Nanobody design against a DUF4287 domain-containing protein

A lysine on the first helix of the target, a DUF4287 domain-containing protein, places a positive charge in an otherwise mostly neutral and acidic site. The binder is a 126-residue nanobody, numbered sequentially along the chain. All structures and binding changes here are a computational model's predictions, not observations.

Target sequence: MGLSPKEMETAIINNLPAKTGKSINEWFNVLLKENLASNKEMKACLKEKHQVGHFQAQTIVKMYLEQ

Starting nanobody: EVQLVESGGGLVQPGGSLRLSCAASGRTSSLSAMAWFRQAPGQEREFVAGIKLFLGRTLYADSVRGRFTNSRDNSKNTLYLQMNSLRAEDTAVYYCAADYSVPFSELRRLSAYNYWGQGTLVTVSS

Co-folded model of the target and the binder:
Amino acid sequence: MGLSPKEMETAIINNLPAKTGKSINEWFNVLLKENLASNKEMKACLKEKHQVGHFQAQTIVKMYLEQ
Amino acid sequence: EVQLVESGGGLVQPGGSLRLSCAASGRTSSLSAMAWFRQAPGQEREFVAGIKLFLGRTLYADSVRGRFTNSRDNSKNTLYLQMNSLRAEDTAVYYCAADYSVPFSELRRLSAYNYWGQGTLVTVSS
């Protein structure tokens, strides 16, 4: 039996410092300063400008927009 | 993993005030939300108040709105519940809850929280 979607999301969140060098709240501050208009732009910023992995970027933006 | 310890419960007269604390320790830096739930004898645990930890958005159960205030001290990883104008129906064990992945739309949902304190008893009695 694999991890639930929530359990996978939690694992991604908690591993962000090791995987990306920043906690999820530090990434939220990056997005806040960029002041980007869309989900797509935010994900592109994280992936292209900050070399964040696909699943990490997806989770960061999802959680940011759900604040 | 995060550990939660509630304190501040006690006996108080109707109309009185009480302040509850929930100290979070362990893995606290990525917590998404914290909340207070309560459970009276013979009843299910119900939402009281919740807070999203990045921007501080709060949500209150209708029964406590205007009387209870959530606040936090980020430097101490402590969530507070200021309870004013207490009524007999506020008598319950109050529980602190937290989780790493709680969107605002789910803030009142009991199943959204995987980490719980032991509870602190509040008795409102004349």

The nanobody's CDR1 loop lies beside target Asn14 and Asn25. CDR2 meets target Phe28, Asn29 and the terminal Gln67, while CDR3 reaches target Lys6, Glu9, Thr10, Asn14 and Glu66. Every mutation is in the nanobody, and each design is compared with the template, meaning the best design so far.

Design 1. Should p.Phe54Met, p.Asp99Asn and p.Pro103Val be made, recognition of the target is predicted to deteriorate sharply. In the template, CDR2's Phe54 packs against target Phe28, Asn29 and Gln67. In CDR3, Asp99 forms a salt bridge with target Lys6, and Pro103 rests on target Glu66. The variant has no reliable pose. It gives up an aromatic ring, a charge and a backbone constraint together, so no single loss can be blamed.

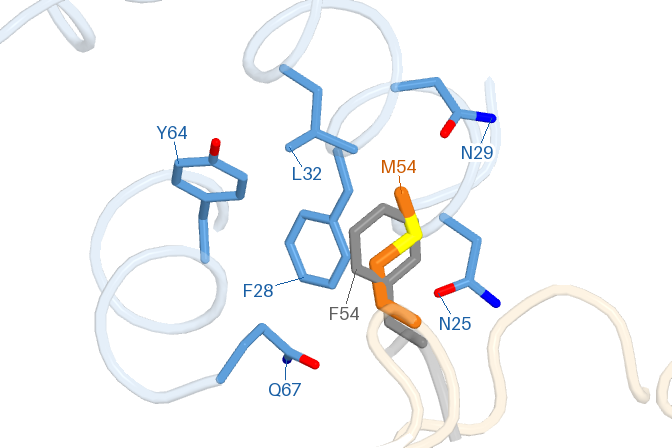
The p.Phe54Met site near target Phe28, Asn29 and Gln67, with the old side chain gray, the new one orange and target residues blue. Throughout, dashed lines are the polar contacts of just the one model drawn; the description keeps to bonds found in a majority of the models.

Design 2. With p.Arg57His and p.Pro103Tyr, the modelled complex stays about as strong as before. His57 in CDR2 preserves arginine's hydrogen bond to the backbone of target Gln67. Tyr103 keeps the Glu66 contact, packs against target Lys62 and Met63, and hydrogen-bonds to Glu9 and Lys62. Binder Leu55 also reaches Gln67. These extra contacts bring no net gain, and the template stands.

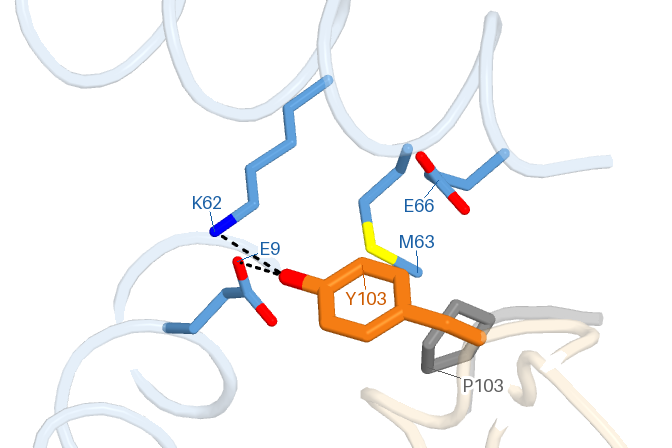
The p.Pro103Tyr site with target Glu9, Lys62, Met63 and Glu66.

Design 3. The predicted change in binding for p.Arg57Leu is a large decrease, with no dependable pose. Arginine and histidine can both donate a hydrogen bond to the target's Gln67 backbone, whereas the leucine side chain cannot. This suggests that position 57 needs a polar donor.

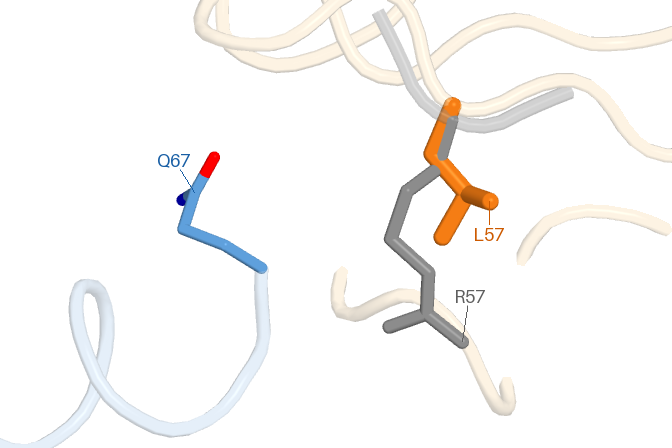
The p.Arg57Leu variant laid onto the template's pose beside target Gln67.

Design 4. Should p.Ser101Gly be made, predicted recognition deteriorates. Ser101 in CDR3 hydrogen-bonds to target Lys6 through its backbone, and both touches and hydrogen-bonds to target Glu9. The variant's placement is uncertain. Glycine probably leaves a gap and loosens the loop.

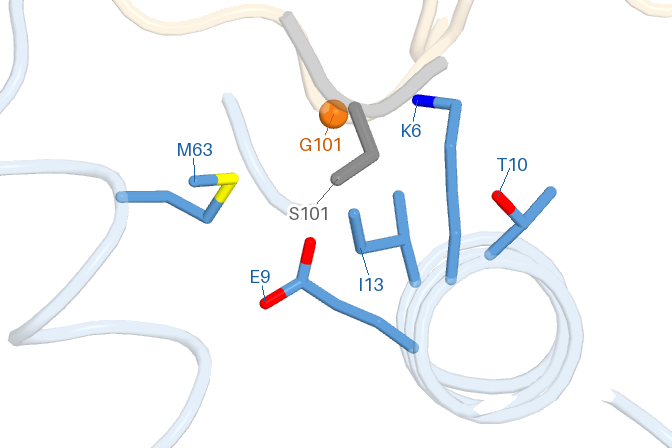
The p.Ser101Gly site with target Lys6, Glu9, Thr10, Ile13 and Met63.

Design 5. Owing to p.Ser30Tyr and p.Ser101Phe, the modelled complex weakens greatly and has no settled pose. Ser30 in CDR1 only grazes target Ile13, Asn14, Ser23 and Ile24, while Ser101 sits against Glu9. Either ring could crowd the interface, and the Glu9 hydrogen bond is no longer possible from the side chain.

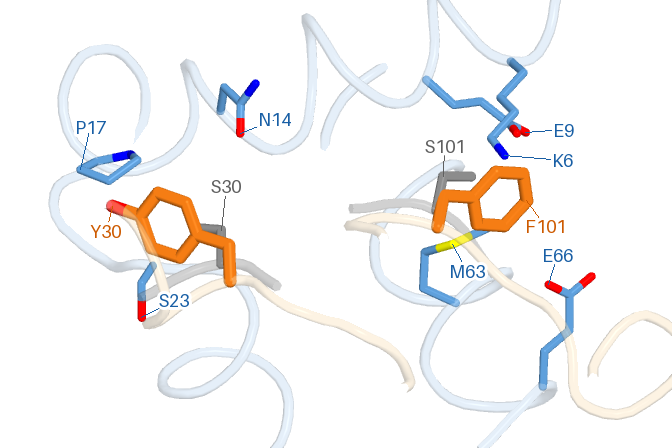
The p.Ser30Tyr and p.Ser101Phe sites with target residues including Lys6, Glu9, Asn14 and Ser23.

Design 6. For p.Leu31His and p.Tyr100His, computed binding falls steeply. In the template, CDR1's Leu31 brushes target Asn25, and CDR3's Tyr100 lies against target Thr10 and Asn14. No trustworthy pose emerges. Both replacements reduce hydrophobic surface, but their effects cannot be separated here.

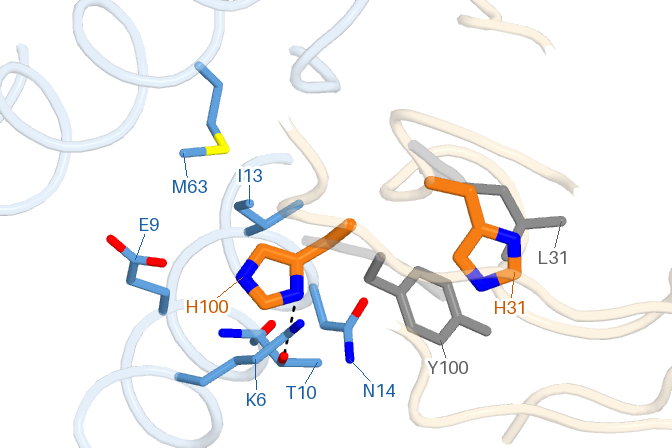
The p.Leu31His and p.Tyr100His sites with target residues including Thr10, Ile13 and Asn14.

Design 7. Should p.Leu53Trp be made, recognition is expected to improve. Leu53 in CDR2 has no consistent target contact, and tryptophan only skims target Asn25. However, two backbone hydrogen bonds appear in CDR1, from Ser29 to target Ser23 and from Leu31 to target Asn25. The large ring may act indirectly by positioning that neighbouring loop. This design becomes the template.

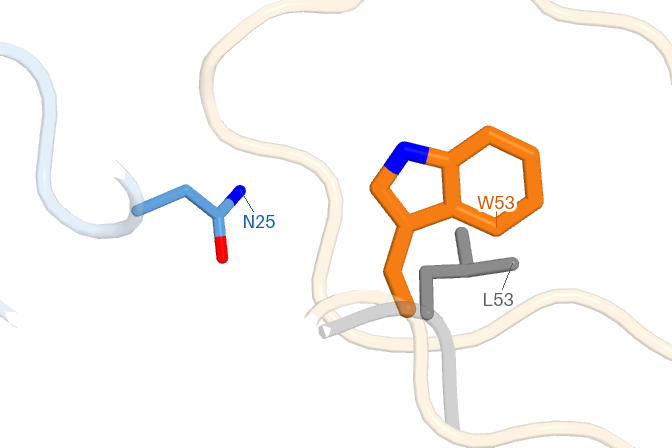
The p.Leu53Trp site beside target Asn25.

Design 8. Owing to p.Ser29Pro, p.Tyr100Leu and p.Pro103Ile, the predicted complex weakens. Pro29 retains the backbone bonds to target Ser23 and Asn25, Leu100 still meets Thr10 and Asn14, and Ile103 touches Met63 as well as Glu66. Binder Arg27 gains a hydrogen bond to target Asn14, and Ser101 trades its Glu9 bond for new ones to Lys6 and Thr10. Binder Ala112 loses its backbone bond to Lys6. CDR3 may be seated less well, though the responsible mutation is unclear. The template is unchanged.

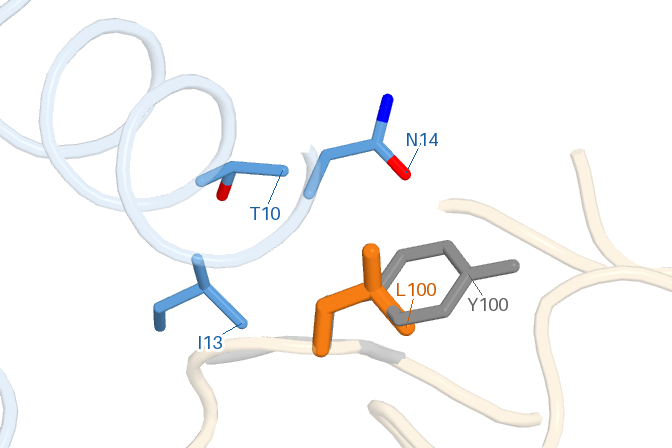
The p.Tyr100Leu site with target Thr10, Ile13 and Asn14.

Design 9. The computed change in binding for p.Arg27Asn and p.Ala112Gly is an increase. Where CDR1's Arg27 merely leans on target Asn14, Asn27 forms a hydrogen bond, as suits two amides that can each donate and accept. Gly112 in CDR3 keeps alanine's backbone bond to target Lys6. The new bond is a plausible cause, but neither mutation is tested alone. Both enter the template.

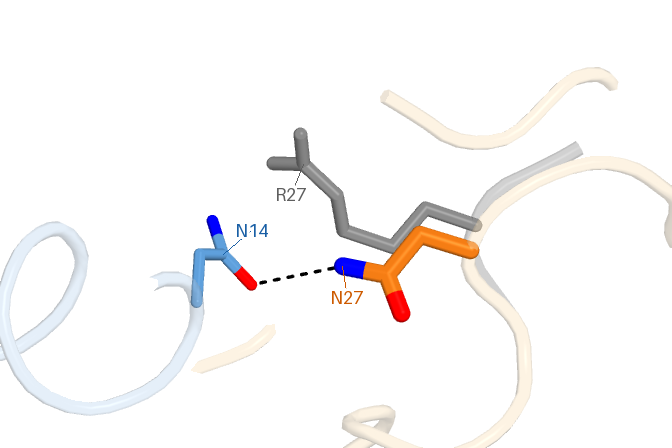
The p.Arg27Asn site beside target Asn14.

Design 10. Should p.Thr28Ile, p.Ser29Asp and p.Phe54Trp be made, modelled recognition improves. Position 28 makes no lasting contact before or after, and Asp29 keeps the backbone bonds to target Ser23 and Asn25. In this template, Phe54 packs against target Phe28, Asn29, Leu32 and Gln67. Trp54 extends the packing to Asn25 and Tyr64 and now hydrogen-bonds to Asn29. An indole, with its broad face and NH group, suits this patch of hydrophobic and amide side chains, although its share of the gain is not isolated. All three mutations are carried forward.

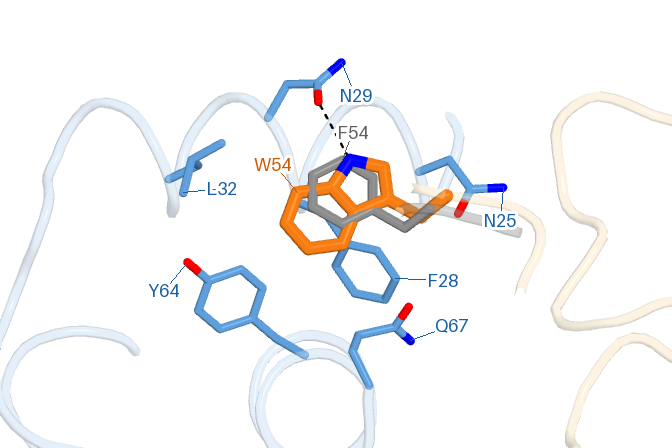
The p.Phe54Trp site with target Asn25, Phe28, Asn29, Leu32, Tyr64 and Gln67.

Design 11. Owing to p.Asp99Asn and p.Ser101Gly, the complex is predicted to weaken severely, and its pose is unresolved. Neutral asparagine cannot form the salt bridge to target Lys6, and glycine has no hydroxyl for Glu9. Glycine alone costs less in design 4, which hints that the charge matters, although the templates differ.

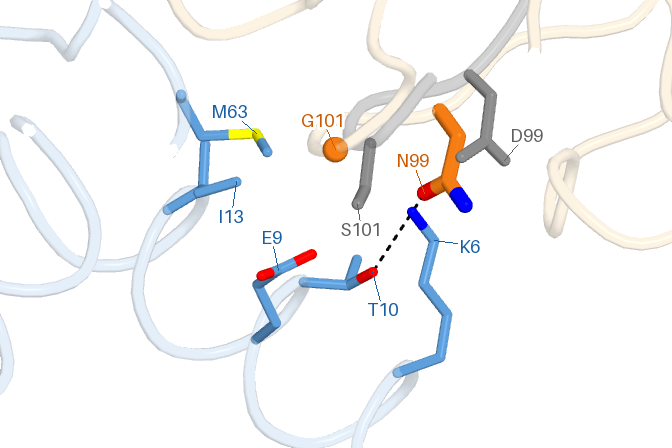
The p.Asp99Asn and p.Ser101Gly sites with target residues including Lys6 and Glu9.

Design 12. For p.Tyr100Asn, predicted binding drops markedly. Asn100 hydrogen-bonds to target Asn14 but gives up tyrosine's packing on Thr10 and Asn14. Binder Asn27 loses its own bond to Asn14, and Ser101 switches from Glu9 to new bonds with Lys6 and Thr10. A hydrogen bond seems a poor substitute for the ring's broad contact.

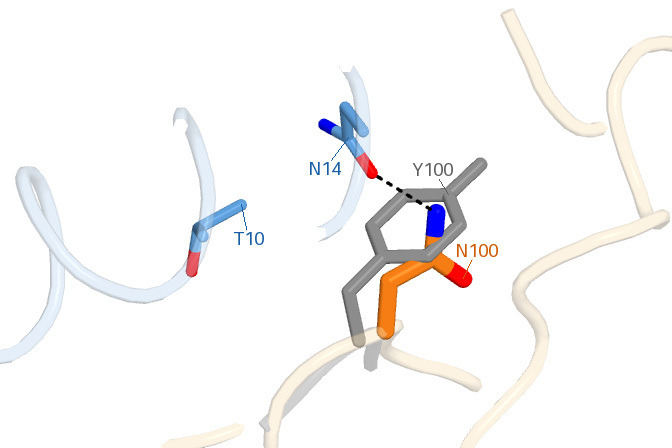
The p.Tyr100Asn site with target Thr10 and Asn14.

Design 13. Should p.Ser30Phe, p.Tyr100Asn and p.Ser101Asn be made, computed recognition deteriorates greatly, leaving no credible pose. Ser30 lies close to the target's Ile13 to Asn25 segment, where a ring may not fit, and Ser101 supplies the Glu9 bond. Since p.Tyr100Asn is very costly alone, we learn little about the other two.

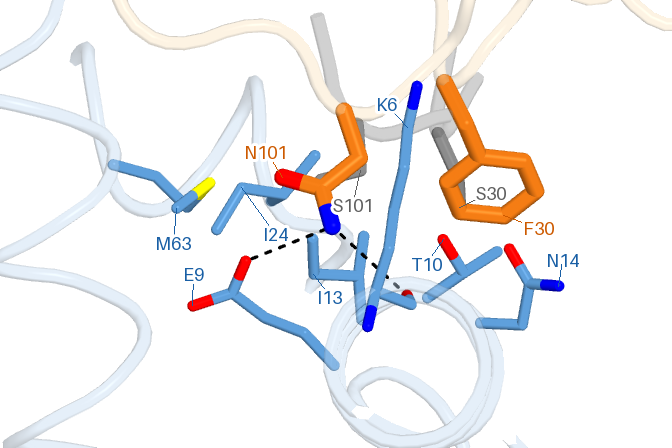
The p.Ser30Phe and p.Ser101Asn sites with target residues including Glu9, Ile13, Asn14 and Ile24.

Design 14. Owing to p.Leu31Gln, the modelled complex weakens drastically and cannot be placed reliably. Leu31 binds target Asn25 through its backbone, which glutamine shares, so the contacts do not explain the loss. The hydrophobic side chain may support the shape of CDR1, which would also fit design 6.

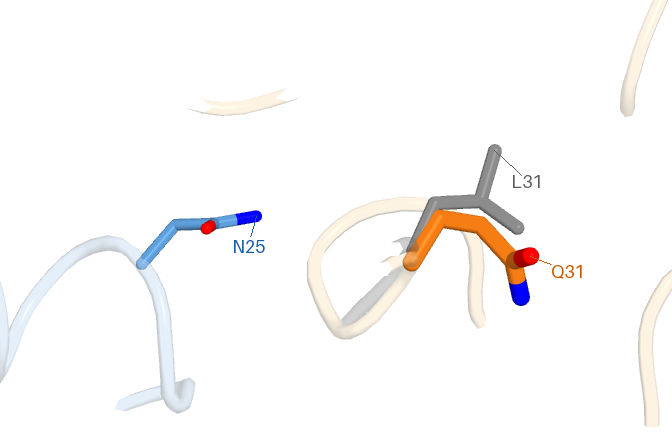
The p.Leu31Gln site beside target Asn25.

Design 15. The predicted change in binding for p.Tyr100His is a decrease, milder than with asparagine. Histidine still packs against target Thr10 and Asn14, but its smaller, more polar ring presumably covers them less well than tyrosine does.

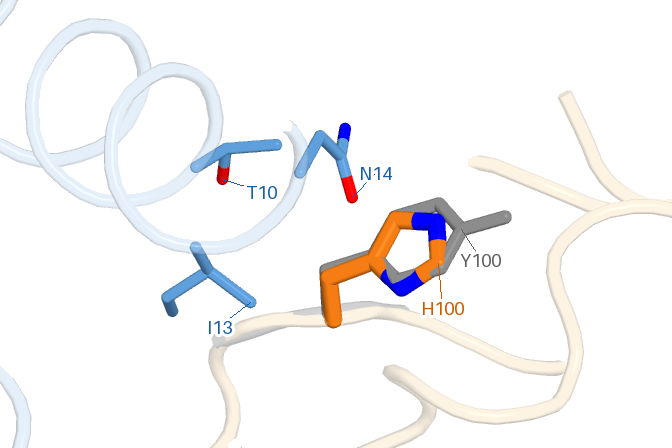
The p.Tyr100His site with target Thr10, Ile13 and Asn14.

Design 16. Should p.Leu55Gly and p.Ser101Ile be made, predicted recognition continues essentially unaltered. Position 55 in CDR2 has no stable target contact with either residue. Ile101 gives up serine's hydrogen bonds and instead packs against target Lys6, Glu9, Thr10, Ile13 and Met63. Nonpolar contact apparently can compensate for the lost bonds. The template is kept.

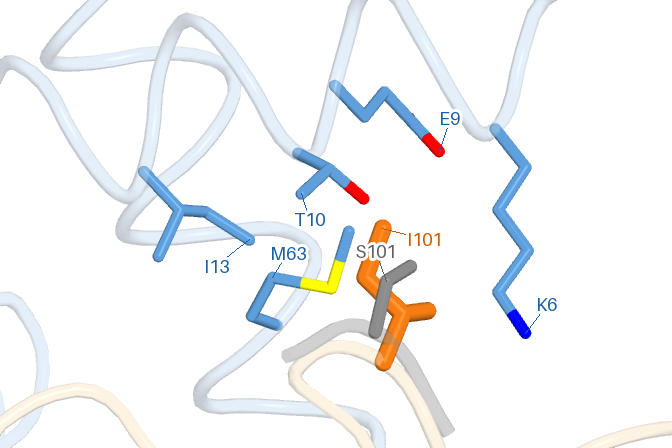
The p.Ser101Ile site with target Lys6, Glu9, Thr10, Ile13 and Met63.

The best overall is design 10, which carries p.Arg27Asn, p.Thr28Ile, p.Ser29Asp, p.Leu53Trp, p.Phe54Trp and p.Ala112Gly. It is predicted to bind far better than the start, with a confidently modelled interface.

Final nanobody: EVQLVESGGGLVQPGGSLRLSCAASGNIDSLSAMAWFRQAPGQEREFVAGIKWWLGRTLYADSVRGRFTNSRDNSKNTLYLQMNSLRAEDTAVYYCAADYSVPFSELRRLSGYNYWGQGTLVTVSS

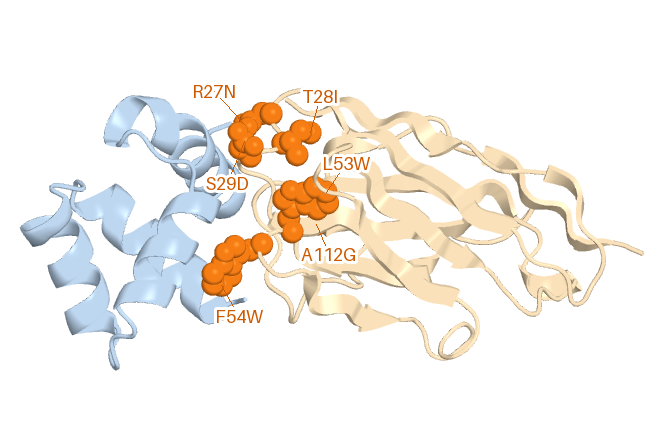
The final complex, with the target pale blue, the nanobody pale orange and side chains that differ from the start as orange spheres.

In CDR1, the predictions favor an amide at 27 for target Asn14, backbone bonds from 29 and 31 to target Ser23 and Asn25, and leucine at 31. In CDR2, they favor tryptophan at 53, a broad aromatic at 54 over target Phe28, Leu32 and Tyr64, and a hydrogen-bond donor at 57 for target Gln67. In CDR3, they favor aspartate at 99 and the backbone of 112 facing target Lys6, tyrosine at 100 over Thr10 and Asn14, and serine or possibly isoleucine at 101. Binder Lys52 on Gln67, with Pro103 and the Phe104 backbone at Glu66, completes the interface.

The predictions disfavor glutamine at 31, leucine at 57, smaller polar residues at 100 and glycine at 101. Aromatic rings at 30 or 101 and a neutral residue at 99 also look risky, though they appear only alongside other mutations.